# Designing a nanobody against thioredoxin

The target is thioredoxin from Marinobacterium rhizophilum.

Target sequence: MSDQVNSVSDANFAQEVLASELPVVVDFWAPWCKPCEDVAPVVASLAQTYAGKVRFVKLNVDENPQITGEMGIRGLPTLMLLRDGEVVNTKVGALPAAQMTAWLDGRLAAG

Starting nanobody, numbered sequentially along the chain: QVQLQESGGGLVQPGGSLRLSCAASGTIVRIKVMGWYRQAPGKERELVASISKGGIIVYAESVEGRFTISRDNVKNTLYLQMNSLKPEDTAMYYCRDINTDSWGQGTQVTVSS

Predicted complex (target, then binder):
Amino acid sequence: MSDQVNSVSDANFAQEVLASELPVVVDFWAPWCKPCEDVAPVVASLAQTYAGKVRFVKLNVDENPQITGEMGIRGLPTLMLLRDGEVVNTKVGALPAAQMTAWLDGRLAAG
Amino acid sequence: QVQLQESGGGLVQPGGSLRLSCAASGTIVRIKVMGWYRQAPGKERELVASISKGGIIVYAESVEGRFTISRDNVKNTLYLQMNSLKPEDTAMYYCRDINTDSWGQGTQVTVSS
């Protein structure tokens, strides 16, 4: 169920991300962003690894200017961890799977 | 359970202003994100604005710059300040606790000349 990386938008961000019972990682991306293509399969793999513990979603910044602006996205890819309606941490740039796992585990344990 | 009660709707001329209120009671410490929705006749309910516990605010494109959502933590009240109202804003407006899917009964806003 939660091992898919679904798209979210300005219209449903509050429902799908902010109101989520699980922590959510949002992958901010754009079609013109070449490093975003490298991150997509890593995020998909992590969605399977963390199924039931963390939701992974993606947001196209070209199509969703409200959330992109509200969250202060200045570079792509950006991974953002949200929990309980708050931003927990933000990671800018493409990272190998091991580094993303360490980042995520460190932030989940902290909080 | 969260109980929600809206107020502040009414009839207003184009260009006018209204302030909607939503009083929240019950298990309000569990609220993560609240929002205002509206439903015009023959249309689906749509999100107008939301505000999260962490202060993250989302507006519908059609109301950005004209409406302001805010929350009074002392009174446990959600507000929607609606300025520069247009006939297209005519709708029943609902307060919602989005994570528990709790709705108020709604308050009517009518913008007409």

All structures and effects on binding described here come from a prediction model, not from laboratory measurement.

## The CDR loops and their partners

Design 1. What does K53->R/I57->T in the binder's CDR2 do?

Result: It is predicted to weaken binding, so the starting design remains the incumbent, the best so far. K53 rests against target E86, whereas R53 only grazes it. T57 keeps the backbone hydrogen bond to target E70 and adds another, but that extra bond does not make the pair an improvement.

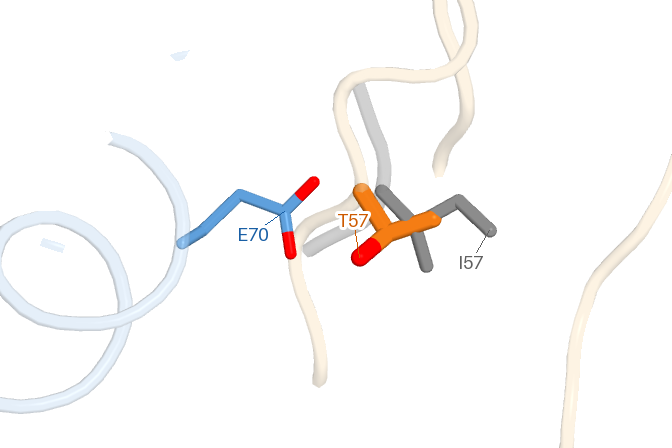
I57->T beside target E70, with the old side chain gray, the new one orange and target residues blue. These views use one predicted model apiece and draw its polar contacts as dashes; the text follows the consensus of the predictions, so the two can differ.

Design 2. How does N99->P in CDR3 fare?

Result: Predicted affinity rises, and this becomes the incumbent. Both asparagine and proline lie against target A19, so the contacts do not explain the gain. Proline may help by stiffening the loop.

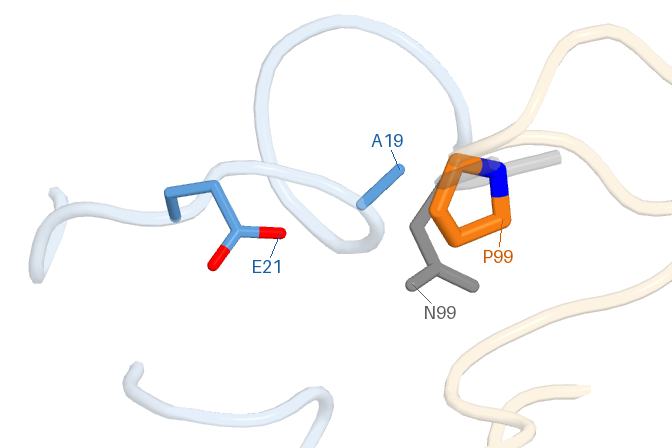
N99->P with target A19 and E21.

Design 3. What follows from I28->T in CDR1 together with Y59->N in CDR2?

Result: Predicted binding is about the same, and the incumbent stays. Position 28 has no lasting target contact with either side chain, and position 59 only brushes target Q66. The binder's framework residue E64 loses a hydrogen bond to Q66, at no evident net cost.

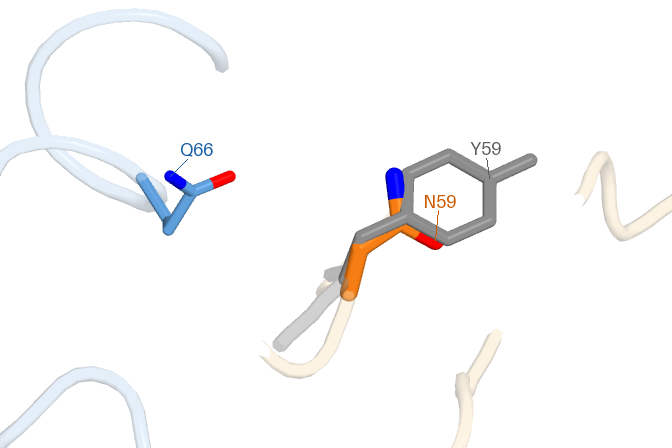
Y59->N near target Q66.

## The target's D84–E86 turn

Design 4. What happens with K53->P/Y59->N, both in CDR2?

Result: The design is predicted to bind more weakly and is set aside. K53 skims target D84 and E86, and P53 skims these and G85 as well. N59 stays marginal at target Q66, and the binder's E64 again loses its bond there. Such faint changes do not explain the drop.

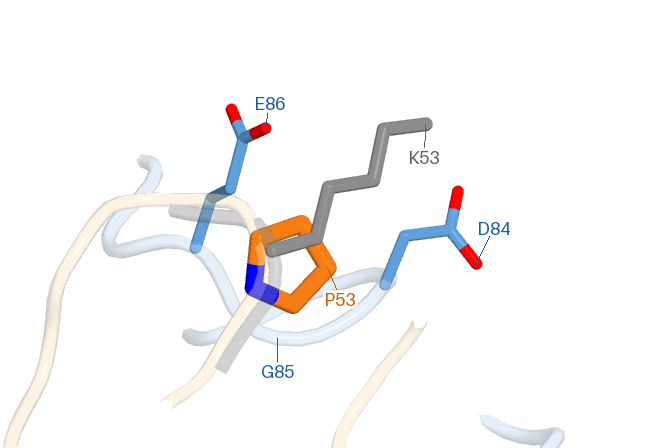
K53->P with target D84, G85 and E86.

Design 5. And if Y59->N comes with R30->S in CDR1?

Result: The design scores level with the incumbent, which is kept. Neither R30 nor S30 engages the target steadily. Position 59 still just reaches target Q66, and the bond from the binder's E64 disappears once more, suggesting that it is dispensable.

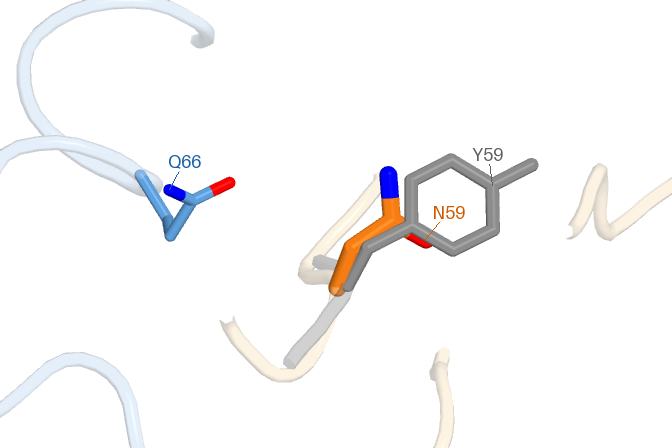
Y59->N alongside target Q66.

Design 6. What is the effect of G54->Y in CDR2 with P99->E in CDR3?

Result: Predicted affinity falls, and neither substitution is kept. G54 lightly touches target G85 and E86, while Y54 presses against E86. However, the binder's S52 no longer sits against target G85, E64 loses its bond to target Q66, and E99 has less contact with target A19 than proline does. The bulky ring may displace CDR2, though the glutamate could also be responsible.

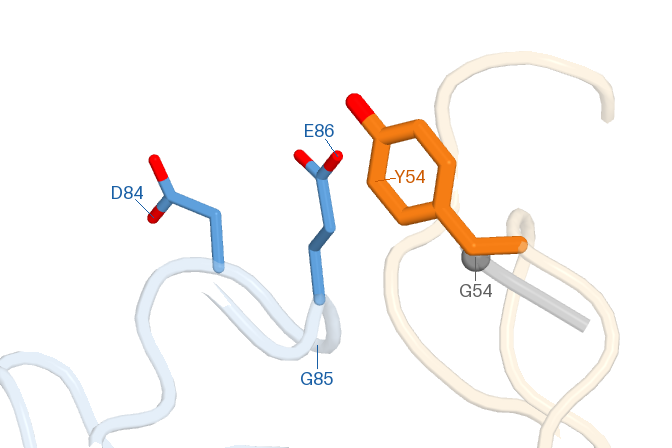
G54->Y with target D84, G85 and E86.

Design 7. How does CDR2 respond to K53->L/G54->S?

Result: The pair is predicted to weaken binding sharply, so the incumbent stands. S54 does more than glycine here, hydrogen bonding to the backbone of target G85 and leaning on E86. But L53 loses lysine's light contact with target D84 and E86, and the binder's S52 loses its packing against G85. New contacts at one position can come with losses beside it.

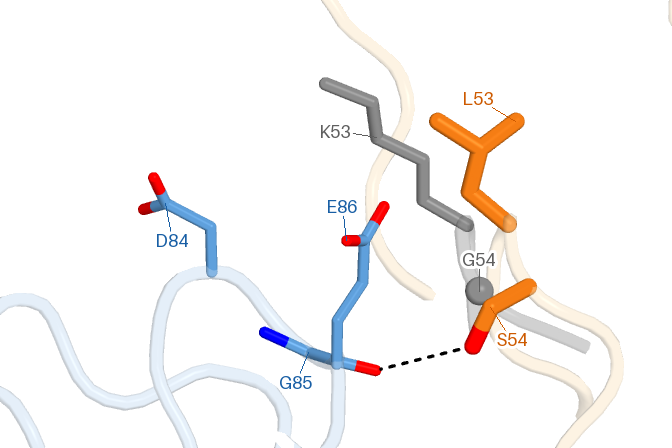
K53->L/G54->S with target D84, G85 and E86.

Design 8. What about I28->T/K53->P/P99->N, one substitution in each CDR?

Result: This design is predicted to bind more tightly and becomes the incumbent, carrying all three forward. T28 remains out of steady contact, and P53 brushes target D84 and G85 rather than D84 and E86. The restored N99 still lies against target A19 and also hydrogen bonds to its backbone. The binder's G54 regains a backbone-to-backbone hydrogen bond with target G85 that the starting design had.

Proline may shape the turn for that bond, but no single substitution can take the credit. K53->P also appears in the weaker-scoring design 4, so its value may depend on the rest of the sequence.

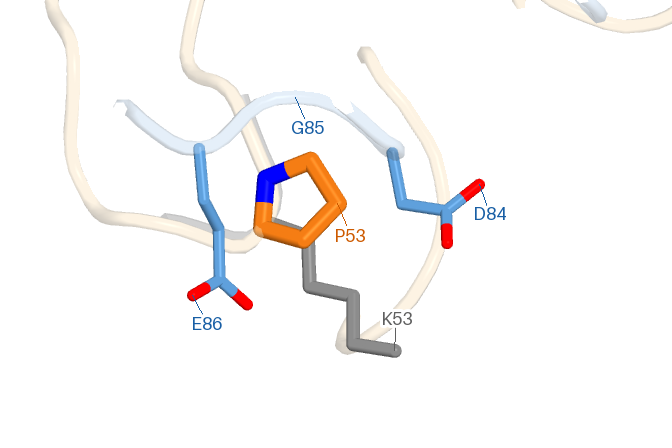
K53->P beside target D84, G85 and E86.

## Target D10, Q66 and I67

Design 9. What does V58->Y/Y59->N in CDR2 bring?

Result: It is predicted to strengthen binding, and both substitutions enter the new incumbent. V58 packs only against target I67, while the larger Y58 spans D10, Q66 and I67. Tyrosine suits such a mixed surface, with a ring for nonpolar atoms and a hydroxyl compatible with polar neighbors. N59 remains peripheral at target Q66, and the binder's I98 loses contact with target A14. Y58 is the likelier source of the gain, although it is not introduced alone.

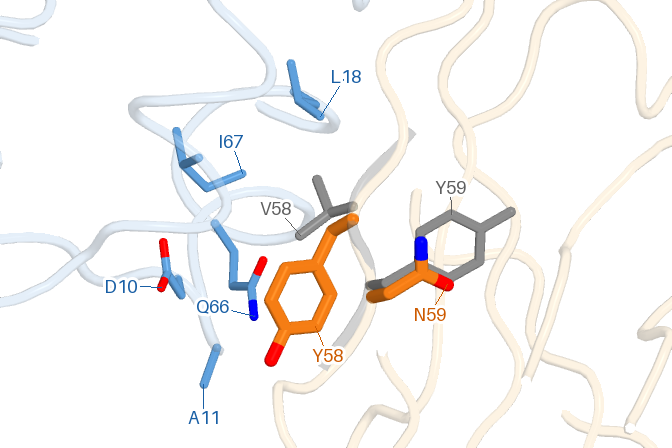
V58->Y/Y59->N with target D10, A11, L18, Q66 and I67.

## Target Q15, L18, A19 and G85

Design 10. How does P53->T/G54->S/R96->L, across CDR2 and CDR3, compare?

Result: It is far less likely to bind, by the model, and is dropped. In the incumbent, P53 rests on target G85, G54 bonds to that residue's backbone, and R96 hydrogen bonds to target Q15. The variant has no reliable placement, so its contacts are unknown. Leucine's side chain cannot make arginine's bond, and the other two substitutions may reshape the turn.

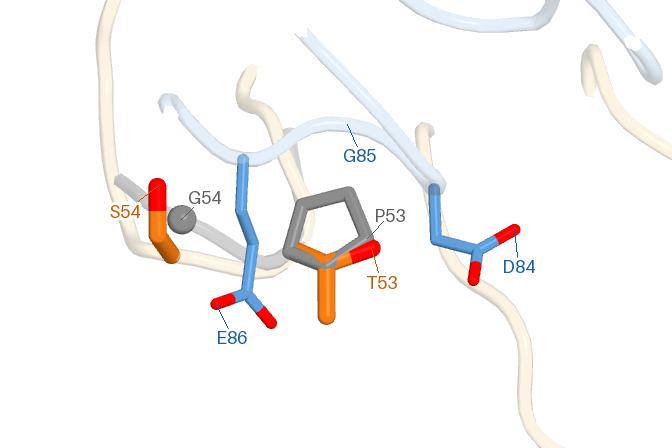
P53->T/G54->S laid onto the incumbent's pose, with target D84, G85 and E86.

Design 11. What comes of S52->I/G54->L/R96->K in the same two loops?

Result: Predicted affinity falls steeply, leaving the incumbent in place. The model cannot dock this design with confidence. The incumbent's S52 fits against target L18 and G85 and, like G54, bonds to the G85 backbone. Two larger hydrophobic side chains plausibly crowd that spot. K96 keeps the positive charge but may not reproduce arginine's bond to target Q15.

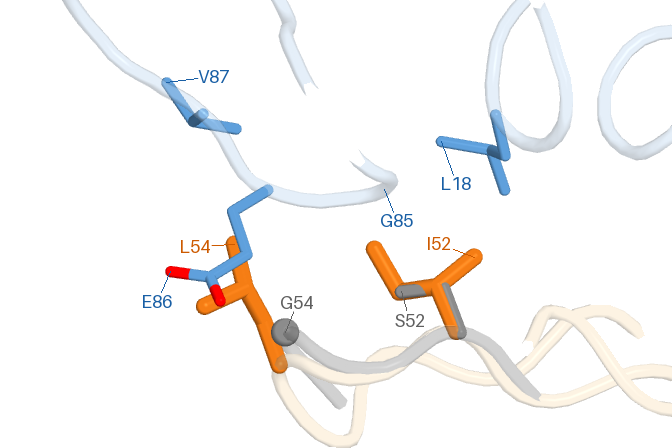
S52->I/G54->L laid onto the incumbent's pose, with target L18, G85, E86 and V87.

Design 12. What does N99->D in CDR3 do on its own?

Result: It is predicted to weaken binding greatly and is not adopted. N99 lies against target A19, but with D99 no dependable complex emerges. Aspartate is almost the same size, so charge is the likely problem, perhaps because target E21 is close by. This fits the acceptance of neutral proline here and the lower score of design 6, which carries glutamate.

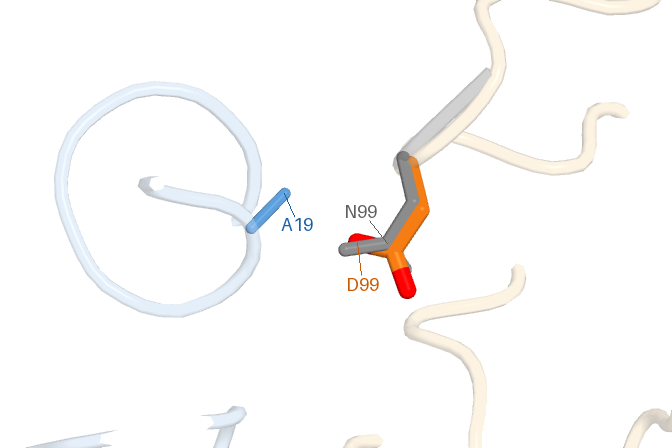
N99->D laid onto the incumbent's pose, with target A19.

Design 13. How does I56->V in CDR2 with I98->A in CDR3 turn out?

Result: The design scores far below the incumbent and is discarded. The binder's I56 covers target L18 and M71, and I98 covers target Q15 and A19. With both shortened, the binding position becomes uncertain. Lost nonpolar packing is a reasonable explanation, though the two effects cannot be separated.

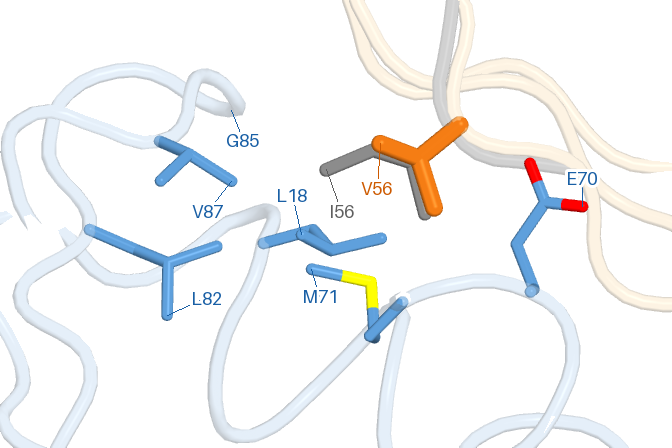
I56->V laid onto the incumbent's pose, with target L18, M71, L82 and V87 among its neighbors.

Design 14. What happens with S52->R in CDR2 and N99->Y in CDR3?

Result: The design is predicted to bind much more weakly, and the incumbent holds. The model settles on no trustworthy arrangement. Arginine puts a long, charged side chain where serine nestles against target L18 and G85, and tyrosine adds bulk where asparagine meets target A19. Either could disrupt the fit.

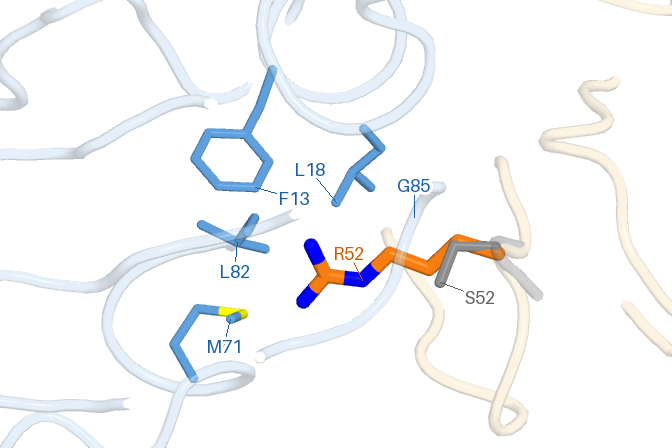
S52->R laid onto the incumbent's pose, with target F13, L18, M71, L82 and G85.

## The target's Q66–M71 helix

Design 15. What is the effect of T28->I/P53->K/Y58->A in CDR1 and CDR2?

Result: Predicted affinity falls markedly, so none is kept. A58 scarcely reaches target I67, where tyrosine covers D10, Q66 and I67. K53 loses proline's contact with target G85, and position 28 stays clear of the target. The binder's S52 also loses contact with target L18, and G54 its bond to G85. Gaining a salt bridge from binder K32 to target D84, and packing of binder E64 against target Q66, does not compensate.

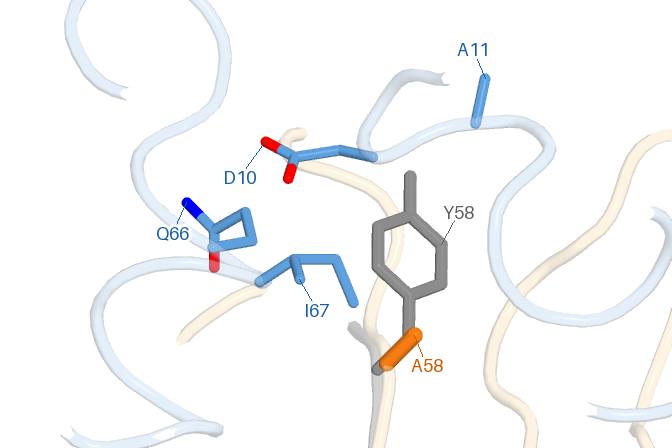
Y58->A with target D10, A11, Q66 and I67.

Design 16. How does I57->V/Y58->F/R96->N, in CDR2 and CDR3, perform?

Result: It is much less likely to bind, by the model, and is passed over. No convincing placement is found. Valine could in principle keep I57's backbone bond to target E70. Phenylalanine keeps the ring that meets target D10, Q66 and I67 but lacks the hydroxyl, and asparagine may be too short to replace R96 at target Q15. The loss cannot be assigned to any one of them.

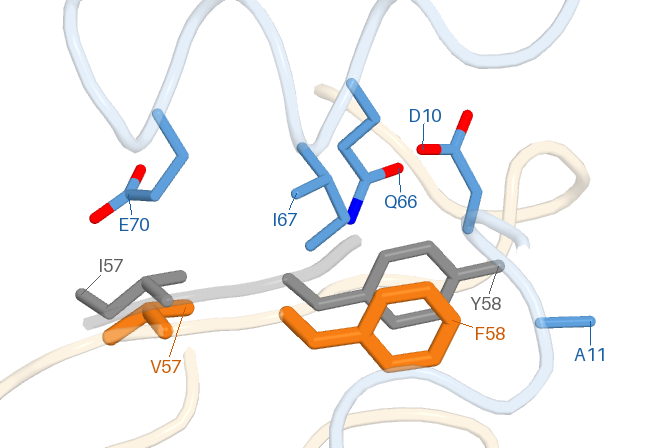
I57->V/Y58->F with target D10, A11, Q66, I67 and E70.

Design 17. What does Y58->R in CDR2 do alone?

Result: It is predicted to weaken binding severely, and tyrosine stays. Arginine might seem a good partner for target D10, yet the model loses confidence in the complex. A flexible, charged chain probably cannot replace the ring's packing across target D10, Q66 and I67. This single substitution shows how sensitive position 58 is.

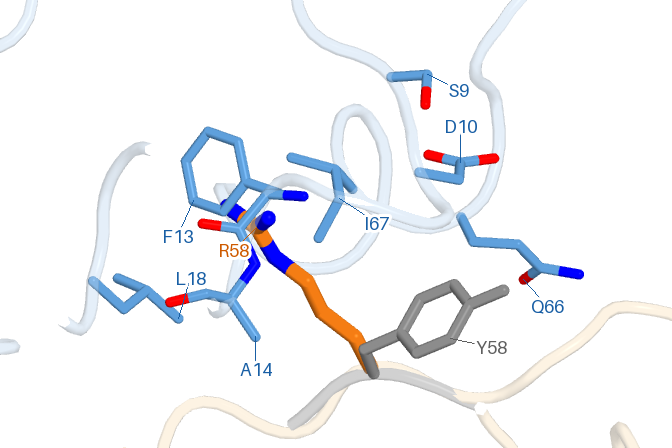
Y58->R laid onto the incumbent's pose, with target D10, Q66 and I67 among its neighbors.

Design 18. How does I57->L in CDR2 compare?

Result: Predicted affinity is essentially unchanged, and the incumbent is retained. Both residues bond to target E70 through their backbone, which probably explains why this swap is tolerated. The binder's I98 regains contact with target A14 without a clear benefit.

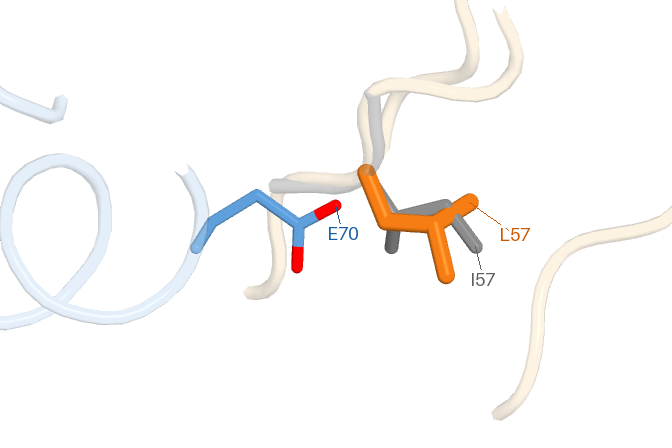
I57->L beside target E70.

Design 19. What follows from G55->A in CDR2?

Result: It scores about even with the incumbent and is not carried forward. Glycine and alanine both merely graze target E70, so there seems to be room for a methyl group but little for it to do.

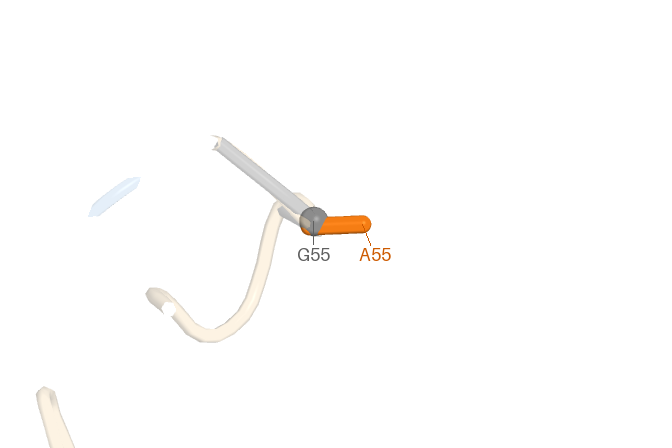
Close-up of G55->A, with no target residue near enough to be drawn.

## The whole interface

Design 9 is the best overall and is predicted to bind far more tightly than the starting nanobody, with a confidently modelled interface. Its net substitutions are I28->T/K53->P/V58->Y/Y59->N.

Final sequence: QVQLQESGGGLVQPGGSLRLSCAASGTTVRIKVMGWYRQAPGKERELVASISPGGIIYNAESVEGRFTISRDNVKNTLYLQMNSLKPEDTAMYYCRDINTDSWGQGTQVTVSS

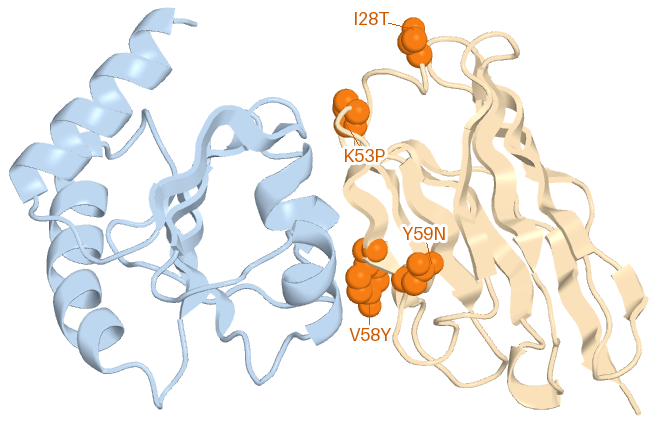
The final complex, with the target pale blue, the binder pale orange and side chains that differ from the start as orange spheres.

The predictions favor nonpolar cover for target L18, A19 and M71, supplied by the binder's V33, I56 and I98. They favor a compact CDR2 turn against target G85, with S52 and G54 bonding to its backbone and, in this sequence, proline at 53. Binder position 58 does best with tyrosine spanning target D10, Q66 and I67. Position 57 bonds to target E70 through its backbone and accepts isoleucine or leucine. In CDR3, the model favors R96 for its bond to target Q15 and a compact, neutral residue at 99 against target A19.

The clearest things to avoid, each tested alone, are aspartate at binder position 99 and arginine at 58. Combined substitutions also argue, less directly, against enlarging 52 or 54, shortening 56 and 98 together, shrinking 58 or replacing R96. Binder positions 28, 30, 55 and 59 appear more forgiving, and an added hydrogen bond or salt bridge does not by itself ensure higher predicted affinity.